Side-chain swaps in a minibinder against a TonB C-terminal domain-containing protein

The target is a TonB C-terminal domain-containing protein from Roseisolibacter.

Target sequence: MPALRAALRDTVATRRVHVAGEVARTAILADRARAVVSRVDGEVRAHVVVSARGRVEPGLVEILPGSDAELAERLLAVLPQWRFRPAERRGGTRVRQLVLVTVRSRDRHTSVDLQPAPRPEP

Starting binder sequence: MSKFDPYGDEETPESELYWAEKYLKLGEETYKFWKKKYGKAAKKFEKYLKKYYKEEIKEAKEAIKKQQ

In silico complex, binder last:
Amino acid sequence: MPALRAALRDTVATRRVHVAGEVARTAILADRARAVVSRVDGEVRAHVVVSARGRVEPGLVEILPGSDAELAERLLAVLPQWRFRPAERRGGTRVRQLVLVTVRSRDRHTSVDLQPAPRPEP
Amino acid sequence: MSKFDPYGDEETPESELYWAEKYLKLGEETYKFWKKKYGKAAKKFEKYLKKYYKEEIKEAKEAIKKQQ
């Protein structure tokens, strides 16, 4: 969705949401309550904003192109339950952070990877 | 009554209200798209979306009111 991508770029440009290299400590997934489970092999990638309160900002989730639809459904079902220790600036101030979430499923094993995301491109 | 600058550096209750309302509206549009593509998971996510930003909006409005 172009409007979502534009909003993510705008929110990053105003420093309301921080990208890779802009935080002293990245957000850490502290509790995911439920595992992502899938019988299909595949991958989903998503831009997710972790709030200063350690919650997913639901208005700013972008499922990236090429993602498996079934894994995307399962990720969306669990994201509301995820809790994070939020990102911090130097000095300890909690900030919103853009992260790249990657879920891979292979042979009924799933993995979740979280990385600070770079600035979204046009 | 001054208007805040959404691109300013200051995090204020007015800024939080502006962005929460914007993100709620954006999320509702996103949900319409996801409903076509991701089915029932989109409906559960919409419930979370509404709860999350309604609480944010309420908190921001209360904070603005206390400034006055």

All structures and binding effects described here came from computer prediction, and none should be taken as a laboratory result.

1. Y48Q and Y52K, both in the binder's second helix, were together predicted to be strongly deleterious. Tyr48 had rested on the target's Pro58 and Pro80 and hydrogen-bonded to its Val56 backbone, whereas glutamine reached only Pro80. Lys52 traded a hydrogen bond with target Glu57 for a salt bridge, but the binder's salt bridges to Arg53 disappeared. The starting design remained the template, meaning the best design so far, on which each new variant was built.

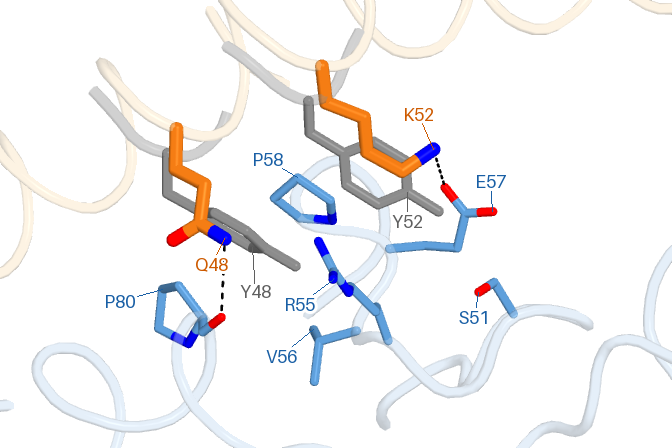
Y48Q and Y52K near target Val56, Glu57, Pro58 and Pro80, with old side chains gray, new ones orange and target residues blue. Each close-up shows one of several predicted models, with close polar atoms joined by dashes; only those that persist from model to model count as bonds in the text.

2. With Y53M, also in the second helix, the modelled interaction got weaker. Tyr53 had lain against the target's Pro58 and Gly59, hydrogen-bonding to Glu57 and the Gly59 backbone. Methionine found no lasting contact, probably because it offers neither a flat ring nor a hydroxyl to this loop. The swap was dropped.

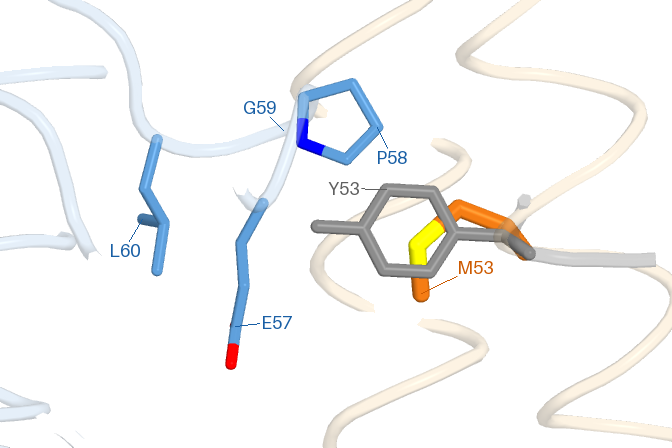
Y53M beside target Glu57, Pro58, Gly59 and Leu60.

3. Pairing G27A in the first helix with Y48W made the modelled interaction much weaker. Ala27 lost the glycine's faint contact with target Gly59. Trp48 spread over the target's Val56, Pro58, Leu79 and Pro80, but the Val56 hydrogen bond went, and binder Phe45 left Pro80. Either larger side chain may have crowded the fit, and neither was kept.

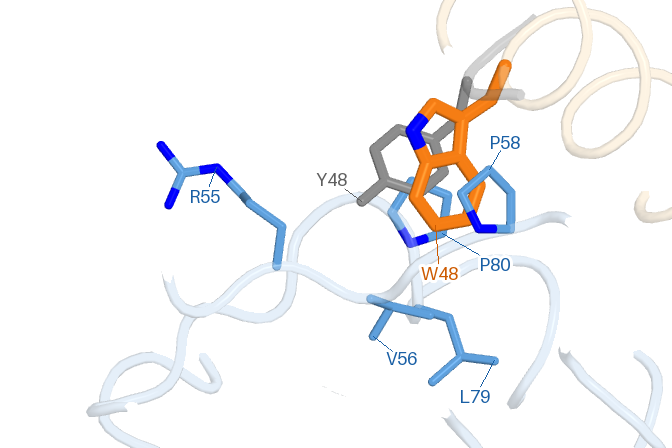
Y48W among target Val56, Pro58, Leu79 and Pro80.

4. E29D with Y38R, both in the first helix, was predicted to be deleterious and was discarded. Glu29 had only grazed target Met1, and aspartate made no stable contact. Tyr38 had covered the target's Ile63, Ala69, Ala72, Glu73 and Leu76, of which arginine retained just Ala72. A charged, flexible chain plausibly suited this largely nonpolar patch less well, though that swap was not tested alone.

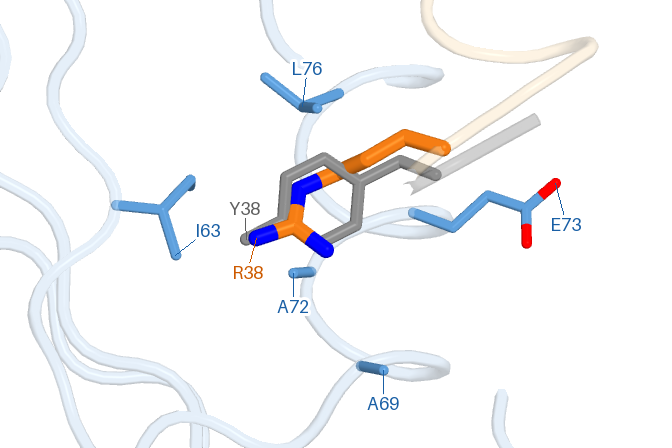
Y38R with target Ile63, Ala69, Ala72, Glu73 and Leu76.

5. The single swap L49E, in the second helix, was predicted to be beneficial. Leucine and glutamate both lay against target Pro58, so the contacts did not explain the gain. Glutamate's methylene groups can supply some nonpolar contact while its charged tip stays in water. This variant became the template.

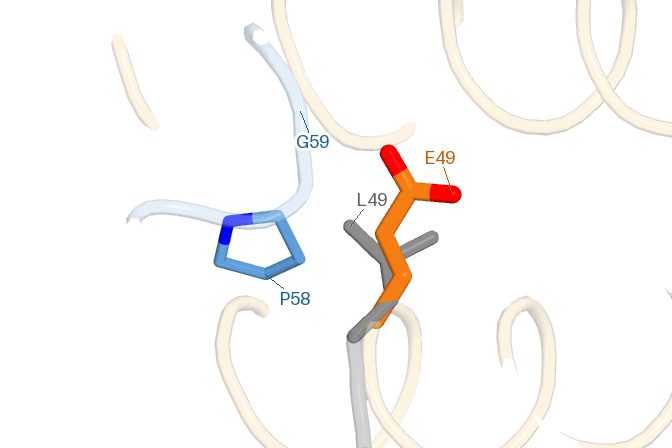
L49E next to target Pro58 and Gly59.

6. W34Y, in the first helix, left the modelled interaction far weaker. Trp34 had sat on the target's Val61, Ile63 and Leu76. Tyrosine hydrogen-bonded to the backbone of Val61 and Ile63 but no longer packed against Val61. The broad indole ring seemed to be worth more on this hydrophobic surface than the new polar bonds, and Trp34 stayed.

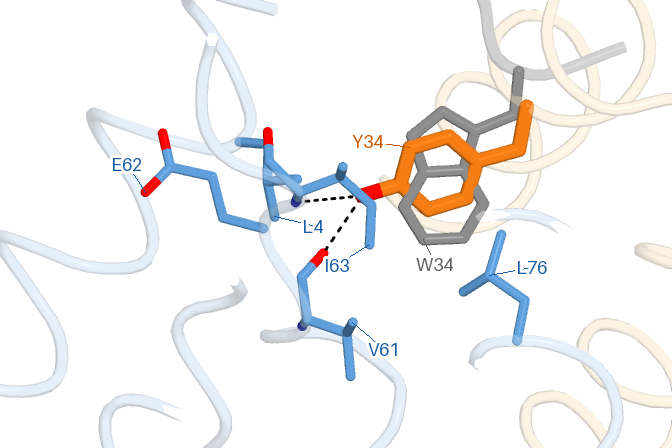
W34Y against target Val61, Ile63 and Leu76.

7. E29Y was predicted to be neutral. The glutamate had only brushed the target's Met1 and Ala3, while tyrosine settled on Ala3, and binder Tyr7 picked up target Thr14. A ring against so small a side chain apparently added little, and the template was unchanged.

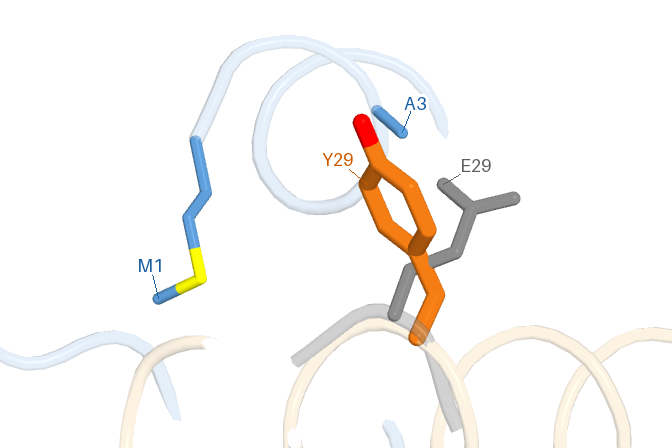
E29Y near target Met1 and Ala3.

8. Combining M1F, K3R and F33H left the modelled interaction about the same. Binder positions 1 and 3, in the N-terminal loop, had no persistent target contact before or after. In the first helix, His33 touched target Met1 as phenylalanine had, suggesting tolerance for a more polar residue. None of these swaps was carried forward.

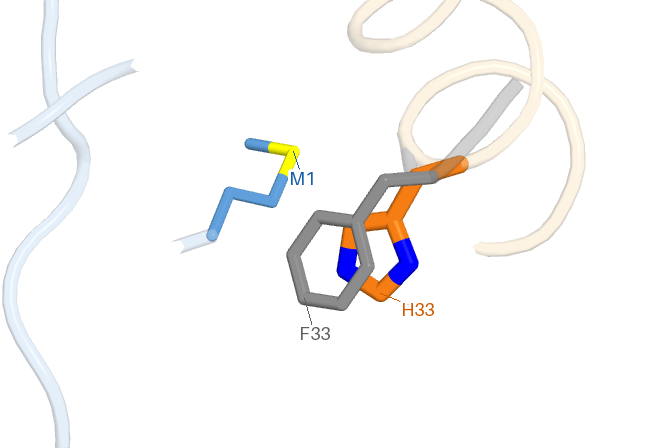
F33H beside target Met1.

9. F33W together with Y53S was predicted to be strongly deleterious and was set aside. The variant could not be placed reliably on the target, so its contacts were unknown. Phe33 had touched target Met1, and Tyr53 had held the target's Pro58 and Gly59. Serine is probably too short to replace that tyrosine, but the effects of the two swaps could not be separated.

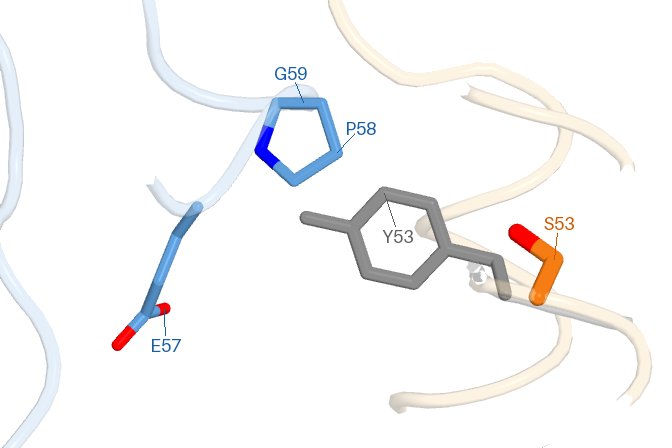
Y53S with target Glu57, Pro58 and Gly59, the variant being superimposed on the template's pose.

10. The modelled interaction got stronger with W19Y and F45Y. In the first helix, Tyr19 kept tryptophan's contact with target Arg15 and added a hydrogen bond to Thr14. In the second, Tyr45 stayed on the target's Pro58, Val61, Leu76 and Pro80, gave up Leu79, and hydrogen-bonded to the Pro58 backbone. Binder Glu49 also gained a bond to the target's Gly59 backbone. Adding hydroxyl partners while retaining aromatic packing may have helped at either site, and both swaps entered the template.

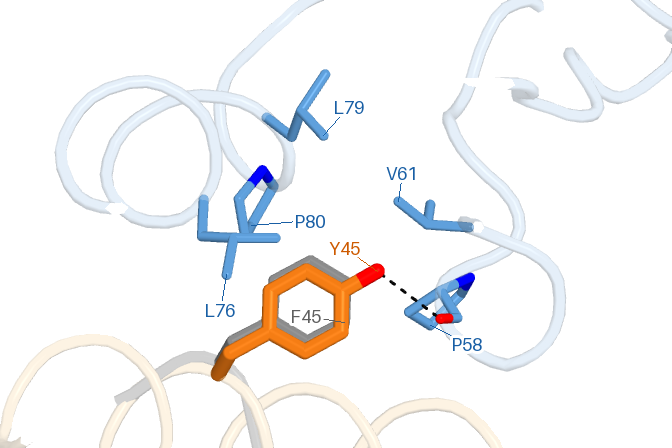
F45Y among target Pro58, Val61, Leu76, Leu79 and Pro80.

11. W34Y, this time with Y48F, gave a much weaker modelled interaction. Tyr34 again bonded to the target backbone at Val61 and Ile63, but lost tryptophan's packing against Val61 and Leu76. Phe48 preserved the tyrosine's contacts with target Pro58 and Pro80. Given variant 6, position 34 was the likelier cause. The template stood.

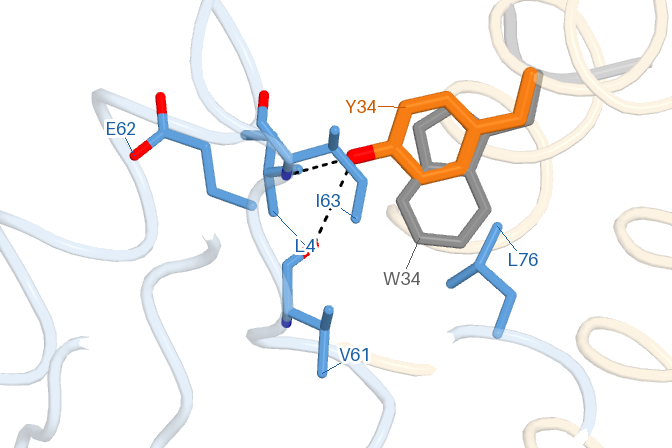
W34Y with target Val61, Glu62, Ile63 and Leu76.

12. F33E, A42P and E49L were jointly predicted to be beneficial. In the loop between the binder's helices, Ala42 had made no lasting contact, whereas proline nestled against the target's Glu73, Leu76 and Ala77. Glu33 still touched target Met1, and the restored Leu49 kept Pro58 but lost the Gly59 hydrogen bond. The binder also shifted, moving Tyr19 from target Thr14 and Arg15 to Arg16, while binder Glu16 formed salt bridges with Arg16 and Arg96. Proline's added packing and rigidity offered a plausible but unproven explanation. All three swaps were carried into the new template.

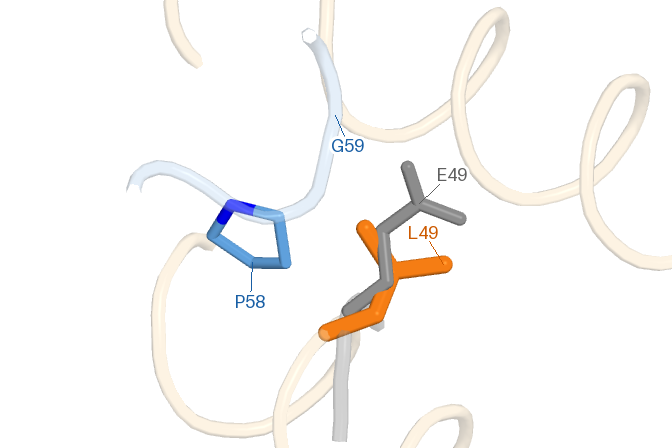
E49L beside target Pro58 and Gly59.

13. When L26N accompanied W34Y, the modelled interaction became far weaker. Leu26, in the first helix, had packed against the target's Ala3 and Leu4, while polar asparagine only skimmed that region. Tyr34 left target Val61 and Ile63, kept Leu76, and hydrogen-bonded to the backbone of Ala69 and Glu73. Since W34Y alone had been costly, the share due to L26N was unclear. Both were rejected.

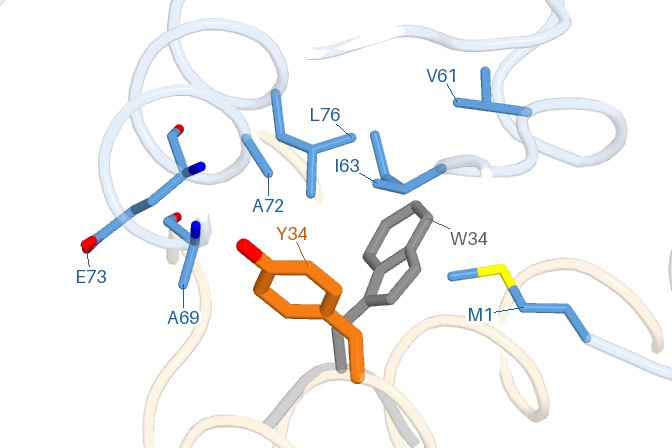
W34Y among target Val61, Ile63, Ala69, Glu73 and Leu76.

14. P42Y plus L49R was predicted to be strongly deleterious. Tyr42 held none of proline's contacts with the target's Glu73, Leu76 and Ala77, and binder Lys40 stopped packing against Glu73. Arg49 kept target Pro58 and added Gly59. The loop may have needed a compact residue, or arginine may have been unwelcome on this arginine-rich target. The template was retained.

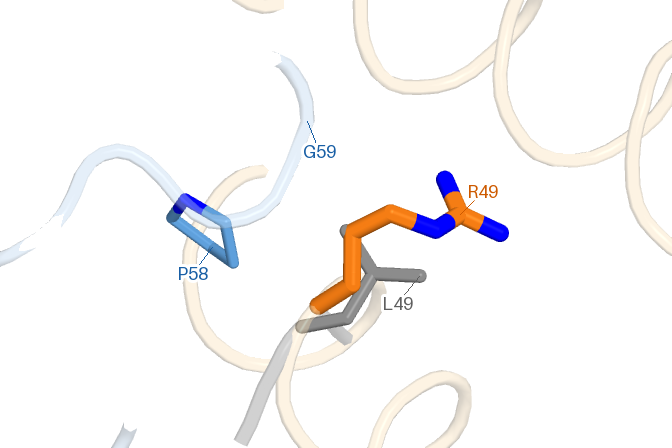
L49R next to target Pro58 and Gly59.

15. Y48L alone sharply weakened the modelled interaction and was not kept. Tyrosine had spanned the target's Val56, Pro58 and Pro80, with a hydrogen bond to the Val56 backbone. Leucine touched only Pro80 and Gln81, the binder moved, and its Trp34 came off target Val61. Hydrophobicity alone was apparently insufficient without a ring reaching both prolines.

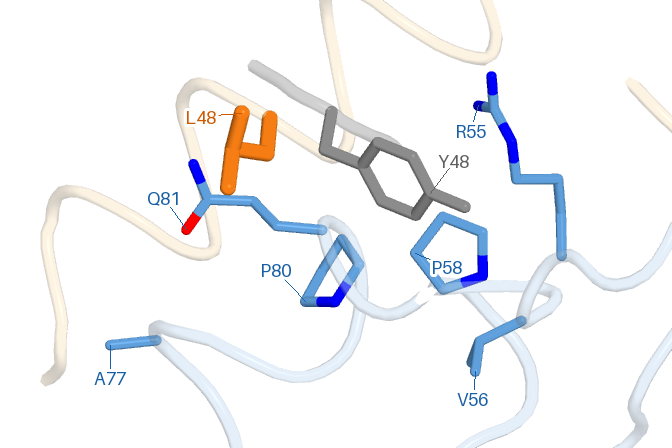
Y48L with target Val56, Pro58, Pro80 and Gln81.

16. The swap W34M was predicted to be deleterious. Methionine kept target Leu76 but lost Val61 and Ile63. It preserved the nonpolar character of the position without the breadth of the indole, which suggested that coverage mattered as well as chemistry. Trp34 remained in the template.

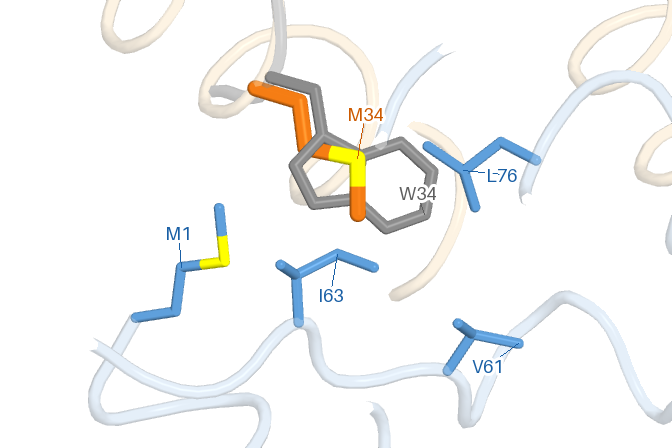
W34M near target Val61, Ile63 and Leu76.

17. With G8N and E33W, the modelled interaction was essentially unchanged. Gly8, in the N-terminal loop, had just brushed target Thr14, and asparagine found no steady partner. Trp33 lay against target Met1 as glutamate had. This tolerance pointed to Y53S as the likelier problem in variant 9, although the templates differed. Neither swap was adopted.

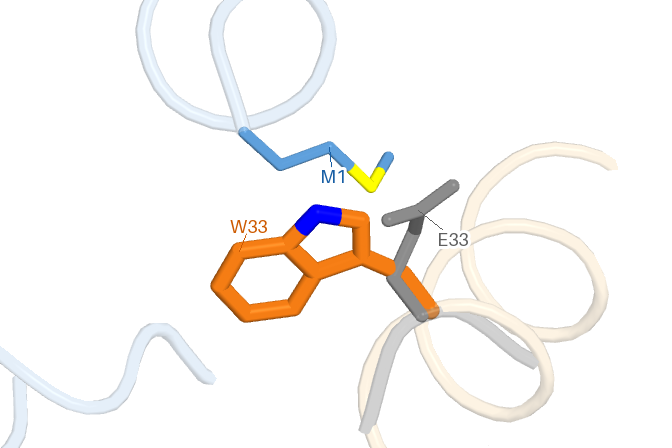
E33W beside target Met1.

18. K40Q, L49R and Y53M together were predicted to be strongly deleterious. In the binder's connecting loop, the uncharged Gln40 lost lysine's salt bridge to target Glu73. Arg49 again touched the target's Pro58 and Gly59, while Met53 lost the Gly59 backbone bond and scarcely reached Pro58. The binder shifted as well. Y53M had been unfavorable alone, and the other swaps may have added to the cost. The template stayed as it was.

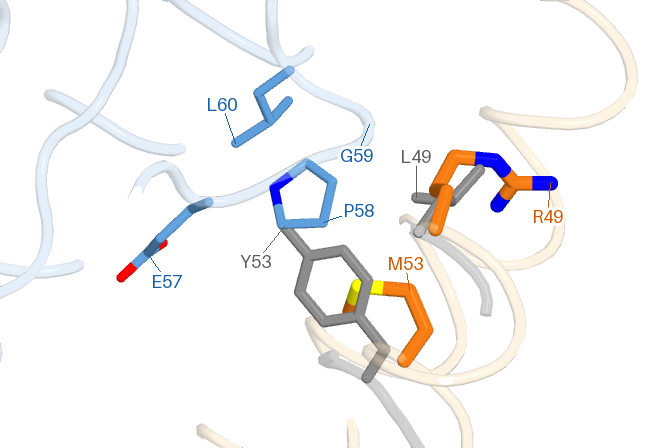
Y53M and L49R along target Glu57, Pro58, Gly59 and Leu60.

19. On its own, Y48F was predicted to be neutral. Phenylalanine lost the packing and backbone hydrogen bond with target Val56, but still lay across Pro58 and Pro80 and also touched Arg55. Set against the leucine result, this suggested that the ring mattered more than the hydroxyl. The template kept Tyr48.

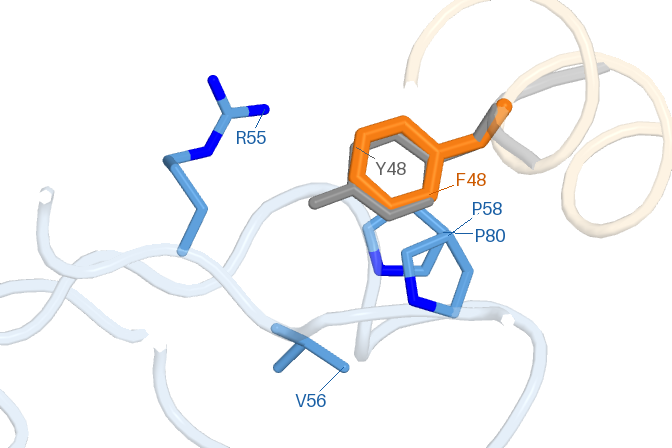
Y48F with target Arg55, Val56, Pro58 and Pro80.

The best design overall was variant 12. It differed from the start by W19Y, F33E, A42P and F45Y, since position 49 had returned to leucine. Its interface was modelled with confidence, and its predicted interaction was far stronger than that of the starting design.

Final binder sequence: MSKFDPYGDEETPESELYYAEKYLKLGEETYKEWKKKYGKAPKKYEKYLKKYYKEEIKEAKEAIKKQQ

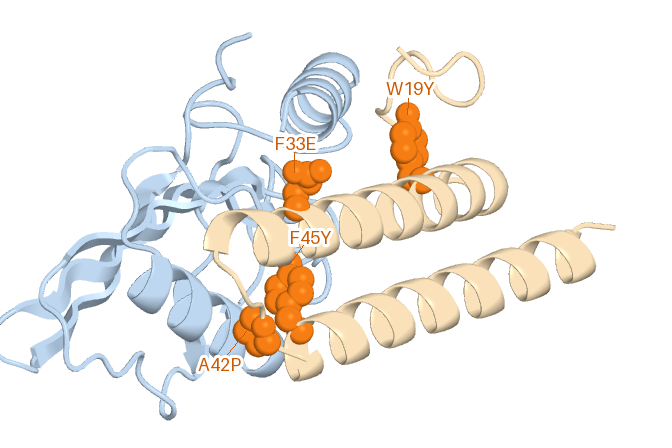
The final complex, with the target pale blue, the binder pale orange and side chains that differ from the start as orange spheres.

The predictions favored a binder that laid aromatic side chains over the target's loop from Val56 to Ile63 and the neighboring helical surface at Leu76 and Pro80. The clearest preferences were tryptophan at binder position 34 over target Val61, Ile63 and Leu76, tyrosine or phenylalanine at 48 across Pro58 and Pro80, and tyrosine at 53 against Pro58 and Gly59. Tyr19, Pro42 and Tyr45 were favored only within combined swaps, and support for keeping Leu26, Tyr38, Lys40 and Tyr52 was similarly indirect. Around this core, the binder's Glu11, Glu16, Glu56 and Glu59 complemented the target's Arg16, Arg53 and Arg96. Binder positions 29 and 33 appeared permissive, and 49 accepted leucine or glutamate, whereas arginine there occurred only in variants predicted to be much weaker. Above all, the predictions argued against replacing the core rings with aliphatic side chains, or trading the coverage of Trp34 for extra hydrogen bonds.